The target is a YgiT-type zinc finger domain protein from Euryarchaeota.

Target sequence: MKPDRCSFCKGKLVEGKTEFVAKVGEQIIAIKDVSAYVCENCGEAYYAPEISRKIDIVMKKFHEFKLLLHPVAAGELSFDEIVA

Starting minibinder: SEERERREAAYRAGMAIAERVKEDLGMDVRIVVAEVVEIPVDGEFYYRVELRFYDPDDPDRPVLMVSRWARYRGGVAEPISAADAEEAREALR

This is the structural model for those sequences.
């Protein structure tokens, strides 16, 4: 599916980069530079299935990493083990 | 609670947004409001809404995902532009 027009404001959707906002535990994070079709007028973001799948993989890692951190309660684990 | 009421309003807004997208694109899909992330800023409540659309013939097969901003005011959450959500976007930086 390749959308070309924002369903809300009818602005043009263009290929670009956006932030994916998520909640991990009590923390809100923004994953930057995620590829999407973004409305140039209102900023609504449309994600193709392959991109949403990559987001899910990244989010699974964040949730698993957070679970490992909960026994420590401090988030001391290095992101070097998670981030390439 | 007020938090629960705000969250329920955000989910309703998410479903309304998703139904508009489904109708506008002419999709035969199953809608899931996957997440509503609350971002409180100076007594205002913003939401980043995550909408997922799945193939009805294969309920685990994704077709599209959409993210949109919404703002809670007066018992109702309504979609807003990224520009109108600037305070919430800055709070994330």
């Amino acid at each position: 599916m390749k959308p070309d027009r924002c369903s809300f404001c009818k602005g043009k959707l263009v290929e670009g980069k956006t932030e994916f906002v998520a909640k991990v535990g009590e923390q809100i994070i923004a994953i930057k530079d995620v590829s999407a079709y973004v409305c140039e007028n209102c900023g609504e973001a449309y994600y193709a299935p392959e991109i949403s799948r990559k987001i899910d993989i990244v989010m699974k890692k964040f949730h698993e990493f957070k679970l490992l951190l909960h026994p420590v309660a401090a988030g001391e684990l290095s992101f070097d083990e998670i981030v390439a | 609670s007020e938090e629960r009421e705000r969250r329920e309003a955000a989910y309703r807004a998410g479903m309304a947004i998703a139904e508009r997208v489904k109708e506008d694109l002419g999709m035969d899909v199953r809608i899931v409001v996957a997440e509503v992330v609350e971002i409180p800023v100076d007594g205002e409540f913003y939401y980043r809404v995550e909408l997922r659309f799945y193939d009805p013939d294969d309920p685990d097969r994704p077709v599209l995902m959409v993210s949109r901003w919404a703002r809670y005011r007066g018992g109702v959450a309504e979609p807003i532009s990224a520009a109108d959500a600037e305070e919430a976007r800055e709070a994330l930086r």

Every structure and every effect on binding described here is computed rather than measured.

## Variant 1: V63I/M65E/S67A

Where V63I/M65E/S67A is made, this binder's predicted affinity falls steeply. All three positions lie on its third strand. In the starting design, V63 only grazes the target, while M65 rests against target F20, Y47 and S52. The backbones of M65 and S67 hydrogen-bond to those of target Y47 and A45, pairing the two proteins strand to strand. The variant cannot be placed reliably on the target. A charge among aromatic rings is a likely culprit, but three simultaneous replacements leave the cause open.

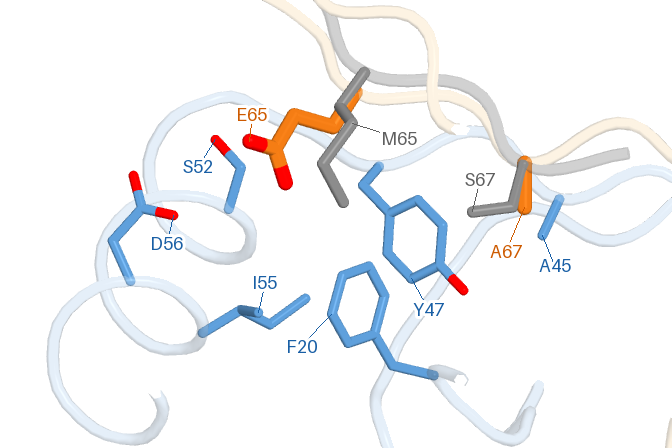
M65E and S67A laid onto the earlier design's pose near target F20, A45 and Y47, with old side chains gray, new ones orange and target residues blue. Each close-up shows one of several predicted models, with close polar atoms joined by dashes; a bond that most other predictions lack is treated as absent in the text.

## Variant 2: I17M

Predicted binding with I17M holds about level. On the binder's first helix, isoleucine has no lasting target contact, whereas the longer methionine reaches target F8. Binder P79 loses its own contact with that ring, and other contacts come and go, so gains and losses may cancel. The starting design remains the best design so far.

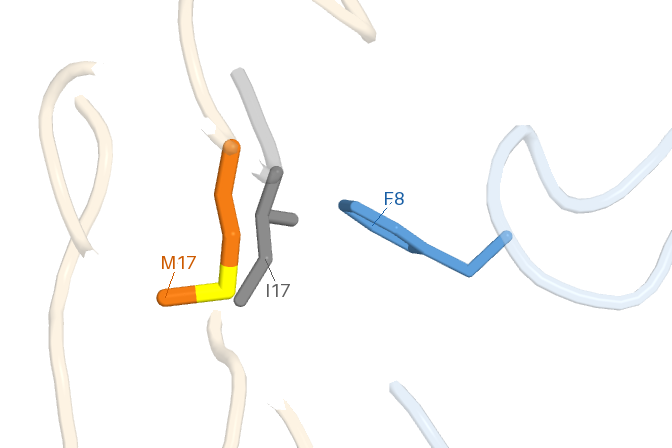
I17M beside target F8.

## Variant 3: M65E

The M65E change seems to hurt predicted binding badly, even on its own. Methionine offers a flexible, nonpolar side chain to target F20 and Y47; with glutamate, no dependable complex emerges. The likely reason is that a carboxylate must shed water to enter this patch and gets little in return.

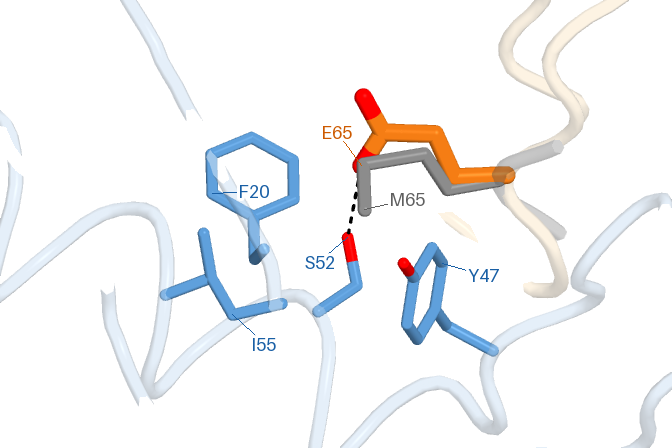
M65E with target F20, Y47, S52 and I55.

## Variant 4: R48M/M65E

Where R48M/M65E is made, modelled affinity again drops sharply. R48, on the binder's second strand, originally lies against target V21, and the variant has no trustworthy pose in which to inspect the new methionine. Since M65E alone is so damaging, we learn only that R48M does not rescue it.

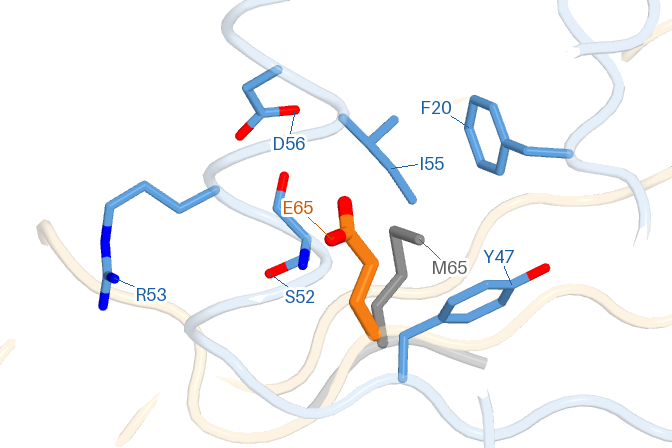
M65E laid onto the earlier design's pose, near target F20, Y47, S52 and D56.

## Variant 5: L92M

Computed binding with L92M worsens greatly. L92, on the binder's second helix, nestles against target V21 and I28, and the methionine variant finds no convincing placement. Both side chains are nonpolar, which suggests that the branched shape of leucine matters here.

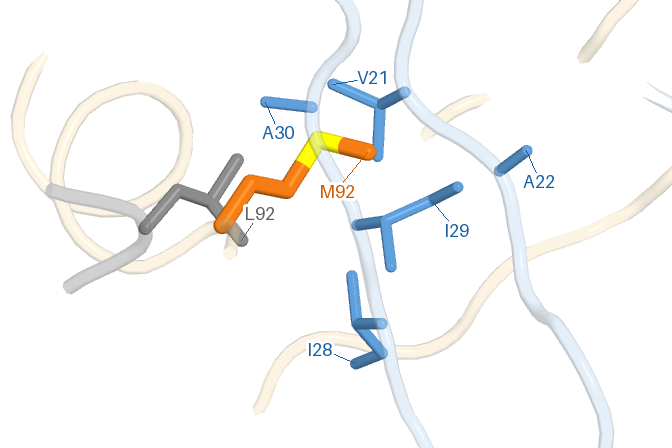
L92M laid onto the earlier design's pose, near target V21, A22 and I28.

## Variant 6: I17M/R48Y/E50N

The I17M/R48Y/E50N change seems to help predicted binding. On the second strand, Y48 keeps the contact with target V21 and adds target F20, while N50 lies against F20 as the glutamate did. M17 again reaches target F8. An aromatic ring and a neutral amide plausibly suit the nonpolar F20 and V21 better than two charged groups. I17M alone made little difference, which points toward the strand replacements without separating them. All three are carried forward in the new best design so far.

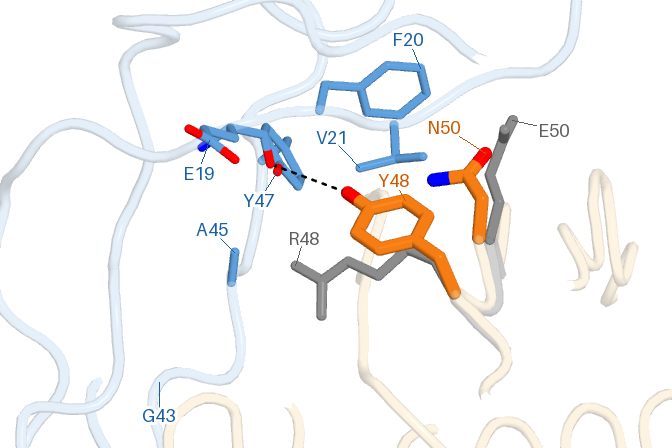
R48Y and E50N near target E19, F20, V21 and Y47.

## Variant 7: V66F

Where V66F is made, expected affinity plunges. V66 sits between the two third-strand residues that pair with the target's backbone, and it touches target E44 and Y46. With phenylalanine there is no reliable bound structure, so it is only an inference that the ring fits this spot less well than compact valine.

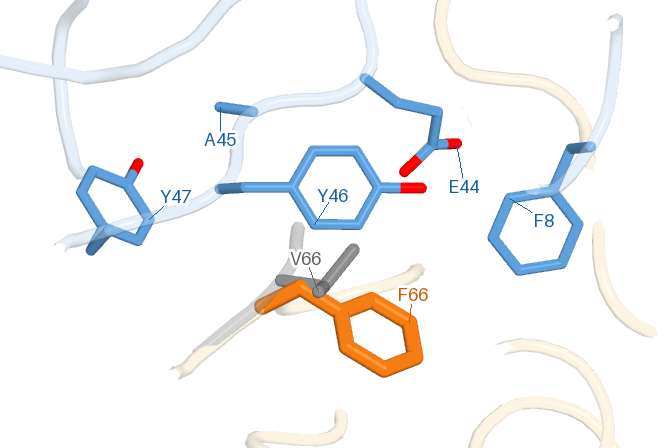
V66F near target F8, E44 and Y46.

## Variant 8: V63I/S67L

Modelled binding with V63I/S67L worsens greatly. Binder position 63 still only brushes the target. L67 keeps the backbone bond to target A45 and leans on target F20 and Y47, but it lacks the hydroxyl through which serine now hydrogen-bonds to Y47. Binder Y48 also loses F20, and binder V37 loses target I28. Leucine may be trading a polar bond for contacts that displace a neighbour, although V63I could share the blame.

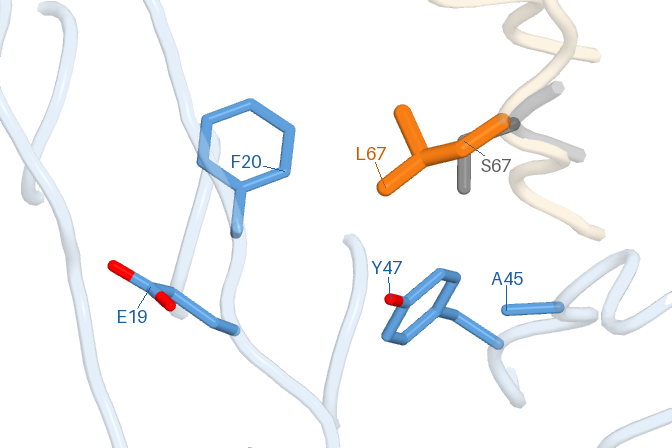
S67L with target E19, F20, A45 and Y47.

## Variant 9: S67K

The S67K change seems to hurt computed binding. Lysine preserves the backbone pairing with target A45, rests against that residue and reaches the backbone of target E19. The hydrogen bond to target Y47 disappears, as it did with leucine. A small hydroxyl appears to serve this position better than a long side chain with new partners.

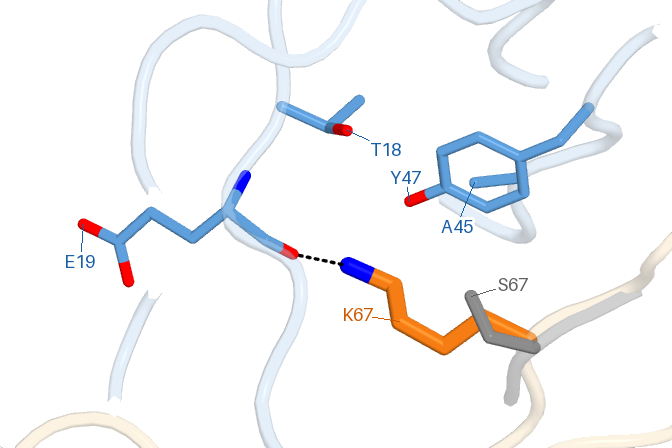
S67K with target T18, E19, A45 and Y47.

## Variant 10: R52F/V66W

Where R52F/V66W is made, predicted affinity declines. On the binder's second strand, R52 gives up a salt bridge with target D56, and the phenylalanine lies against target S52, I55 and D56 instead. W66 touches target Y46 and hydrogen-bonds to target E44, but neighbouring binder S67 loses its backbone bond to target A45. Either the lost charge pair or the disturbed strand pairing could be responsible. This variant keeps a defined pose where V66F did not, so size at position 66 cannot be the whole story.

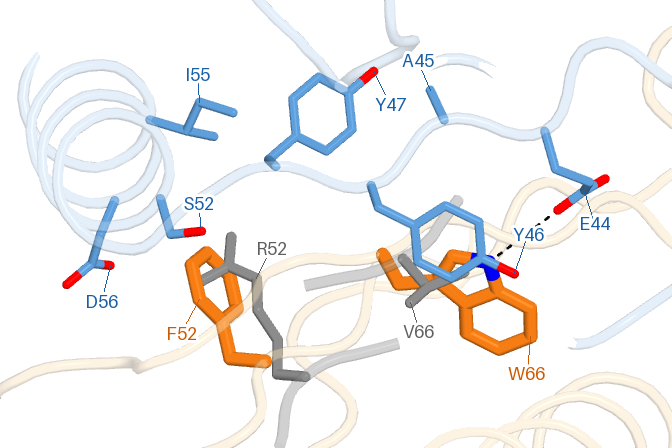
V66W and R52F near target E44, Y46, S52, I55 and D56.

## Variant 11: V37F

Binding with V37F is predicted to worsen. V37, on the binder's first strand, meets target A22, K23 and I28. Phenylalanine keeps these and adds target V21, yet binder Y48 loses target F20 and binder P62 loses target P49. The larger ring may shift the partners enough to spoil the fit elsewhere.

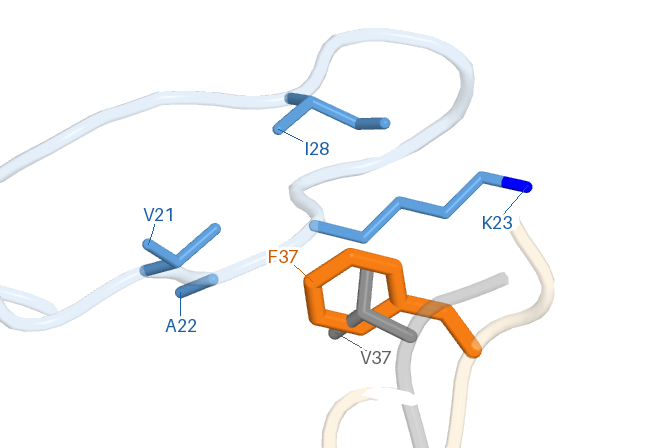
V37F with target V21, A22, K23 and I28.

## Variant 12: D60T/R61E

The D60T/R61E change seems to help modelled binding. Neither of these binder loop residues has a steady partner beforehand. T60 still has none, but E61 forms a salt bridge with R53 on the target's helix. Swapping a positive charge for a negative one near an arginine is the natural explanation, though the two replacements are not tested apart. Both join the best design so far.

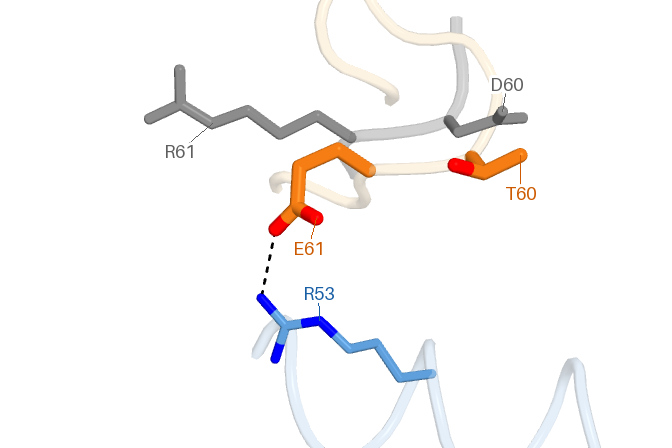
R61E and D60T with target R53.

## Variant 13: D24I/L64E

Where D24I/L64E is made, computed affinity falls a long way. D24, on the first helix, has a hydrogen bond to target S7 and a salt bridge with target K10, and isoleucine's side chain can make neither. L64, on the third strand, covers target Y46, a job for which glutamate is poorly suited. No credible pose remains, and either mismatch could be the reason.

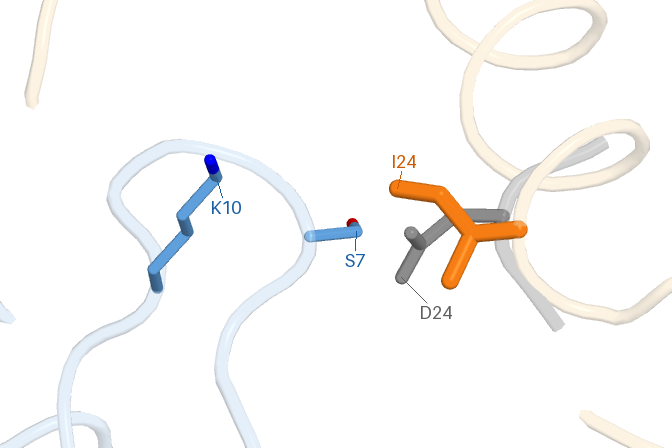
D24I with target S7 and K10.

## Variant 14: M17G

Predicted binding with M17G improves. By this stage M17 no longer holds a steady target contact, and glycine makes none either. Further along the helix, binder D24 and L25 pick up target P3 and K2, while in the loop E61 takes over target P49 from binder P62. A small repositioning is possible, but the contacts do not really explain the gain, particularly as glycine usually destabilizes helices. G17 is kept in the best design so far.

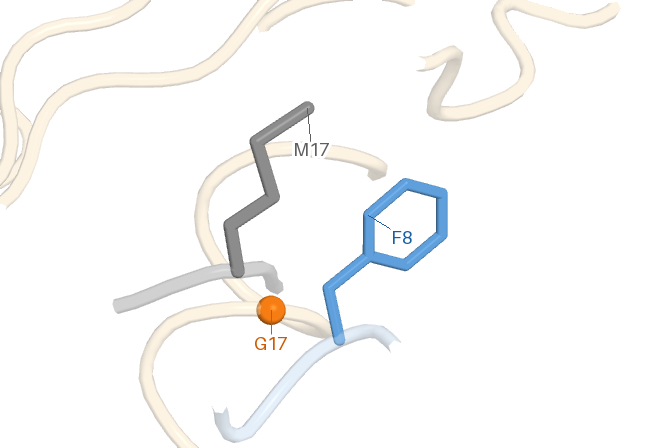
M17G with target F8.

## Variant 15: E38W/S67K/L92Y

The E38W/S67K/L92Y change seems to hurt expected binding. On the first strand, E38 scarcely reaches target I28, whereas W38 makes a backbone hydrogen bond with target K23. K67 finds target F20 and the backbone of target V21 but abandons serine's bonds to A45 and Y47. Y92 loses leucine's hold on target V21 and I28. The losses at binder positions 67 and 92 agree with the earlier single replacements there, and the effect of E38W remains unknown.

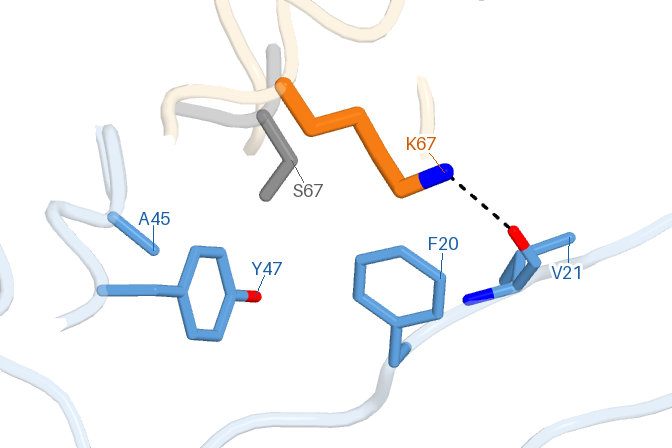
S67K with target F20, V21, A45 and Y47.

## Variant 16: D24N/E61L/S67A

Where D24N/E61L/S67A is made, modelled affinity drops. N24 still hydrogen-bonds to target S7 and adds the backbone of target R5, but the salt bridge with K10 is gone. L61 touches target P49 and R53 without pairing charges. A67 keeps the backbone bond to target A45 and loses the bond to Y47. Each replacement stays in contact while giving up a specific polar interaction, and any of them may contribute.

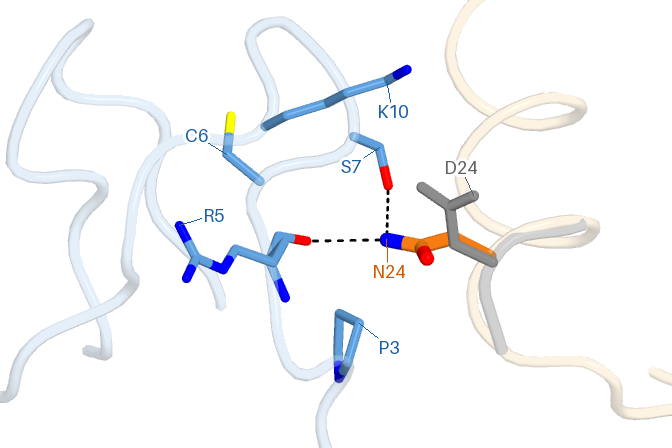
D24N near target P3, R5, S7 and K10.

## Variant 17: V21K/A82R

Computed binding with V21K/A82R worsens. On the binder's first helix, K21 turns valine's simple contact with target S7 into a hydrogen bond. On the second helix, R82 retains the backbone bond to target C42, touches G43 and gains a salt bridge with E19. Meanwhile binder D24 and L25 lose target P3, and L25 also loses K2. The new polar bonds, probably competing with water, may not repay that looser fit.

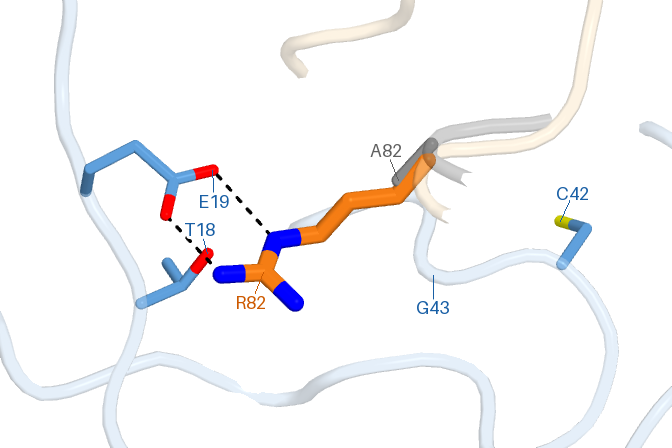
A82R with target T18, E19, C42 and G43.

## The resulting design

The best design overall is variant 14, which carries I17G/R48Y/E50N/D60T/R61E relative to the start. It is predicted to bind far better than the starting design, and its interface is modelled with confidence.

Final sequence: SEERERREAAYRAGMAGAERVKEDLGMDVRIVVAEVVEIPVDGEFYYYVNLRFYDPDDPTEPVLMVSRWARYRGGVAEPISAADAEEAREALR

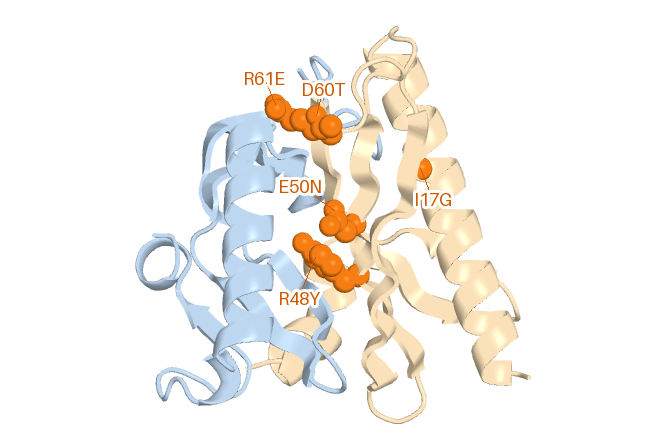
The whole final complex, with the target pale blue, the binder pale orange and side chains that differ from the start as orange spheres.

## What this target wants from a binder

The predictions favor an intact third strand, paired through the backbones of M65 and S67 with target Y47 and A45. Position 65 does best with nonpolar methionine against target F20 and Y47, position 66 with compact valine, and position 67 with serine's small hydroxyl. Nearby, the nonpolar surface of target F20, V21 and I28 is best served by branched V37 and L92, and by aromatic Y48 together with neutral N50.

Around this centre, the favored design matches charges: binder D24 with target K10, binder R52 with target D56, and binder E61 with target R53. It also keeps L64 on target Y46. The evidence for each of these comes from combined replacements. Glycine is preferred at binder position 17, for reasons that remain unclear.

The predictions argue against glutamate at binder position 65, aromatic rings at 37 or 66, long side chains at 67, and even the mild swap of leucine for methionine at 92. Several variants gain a local contact and still fare worse, so judge each new interaction together with what the rest of the interface gives up.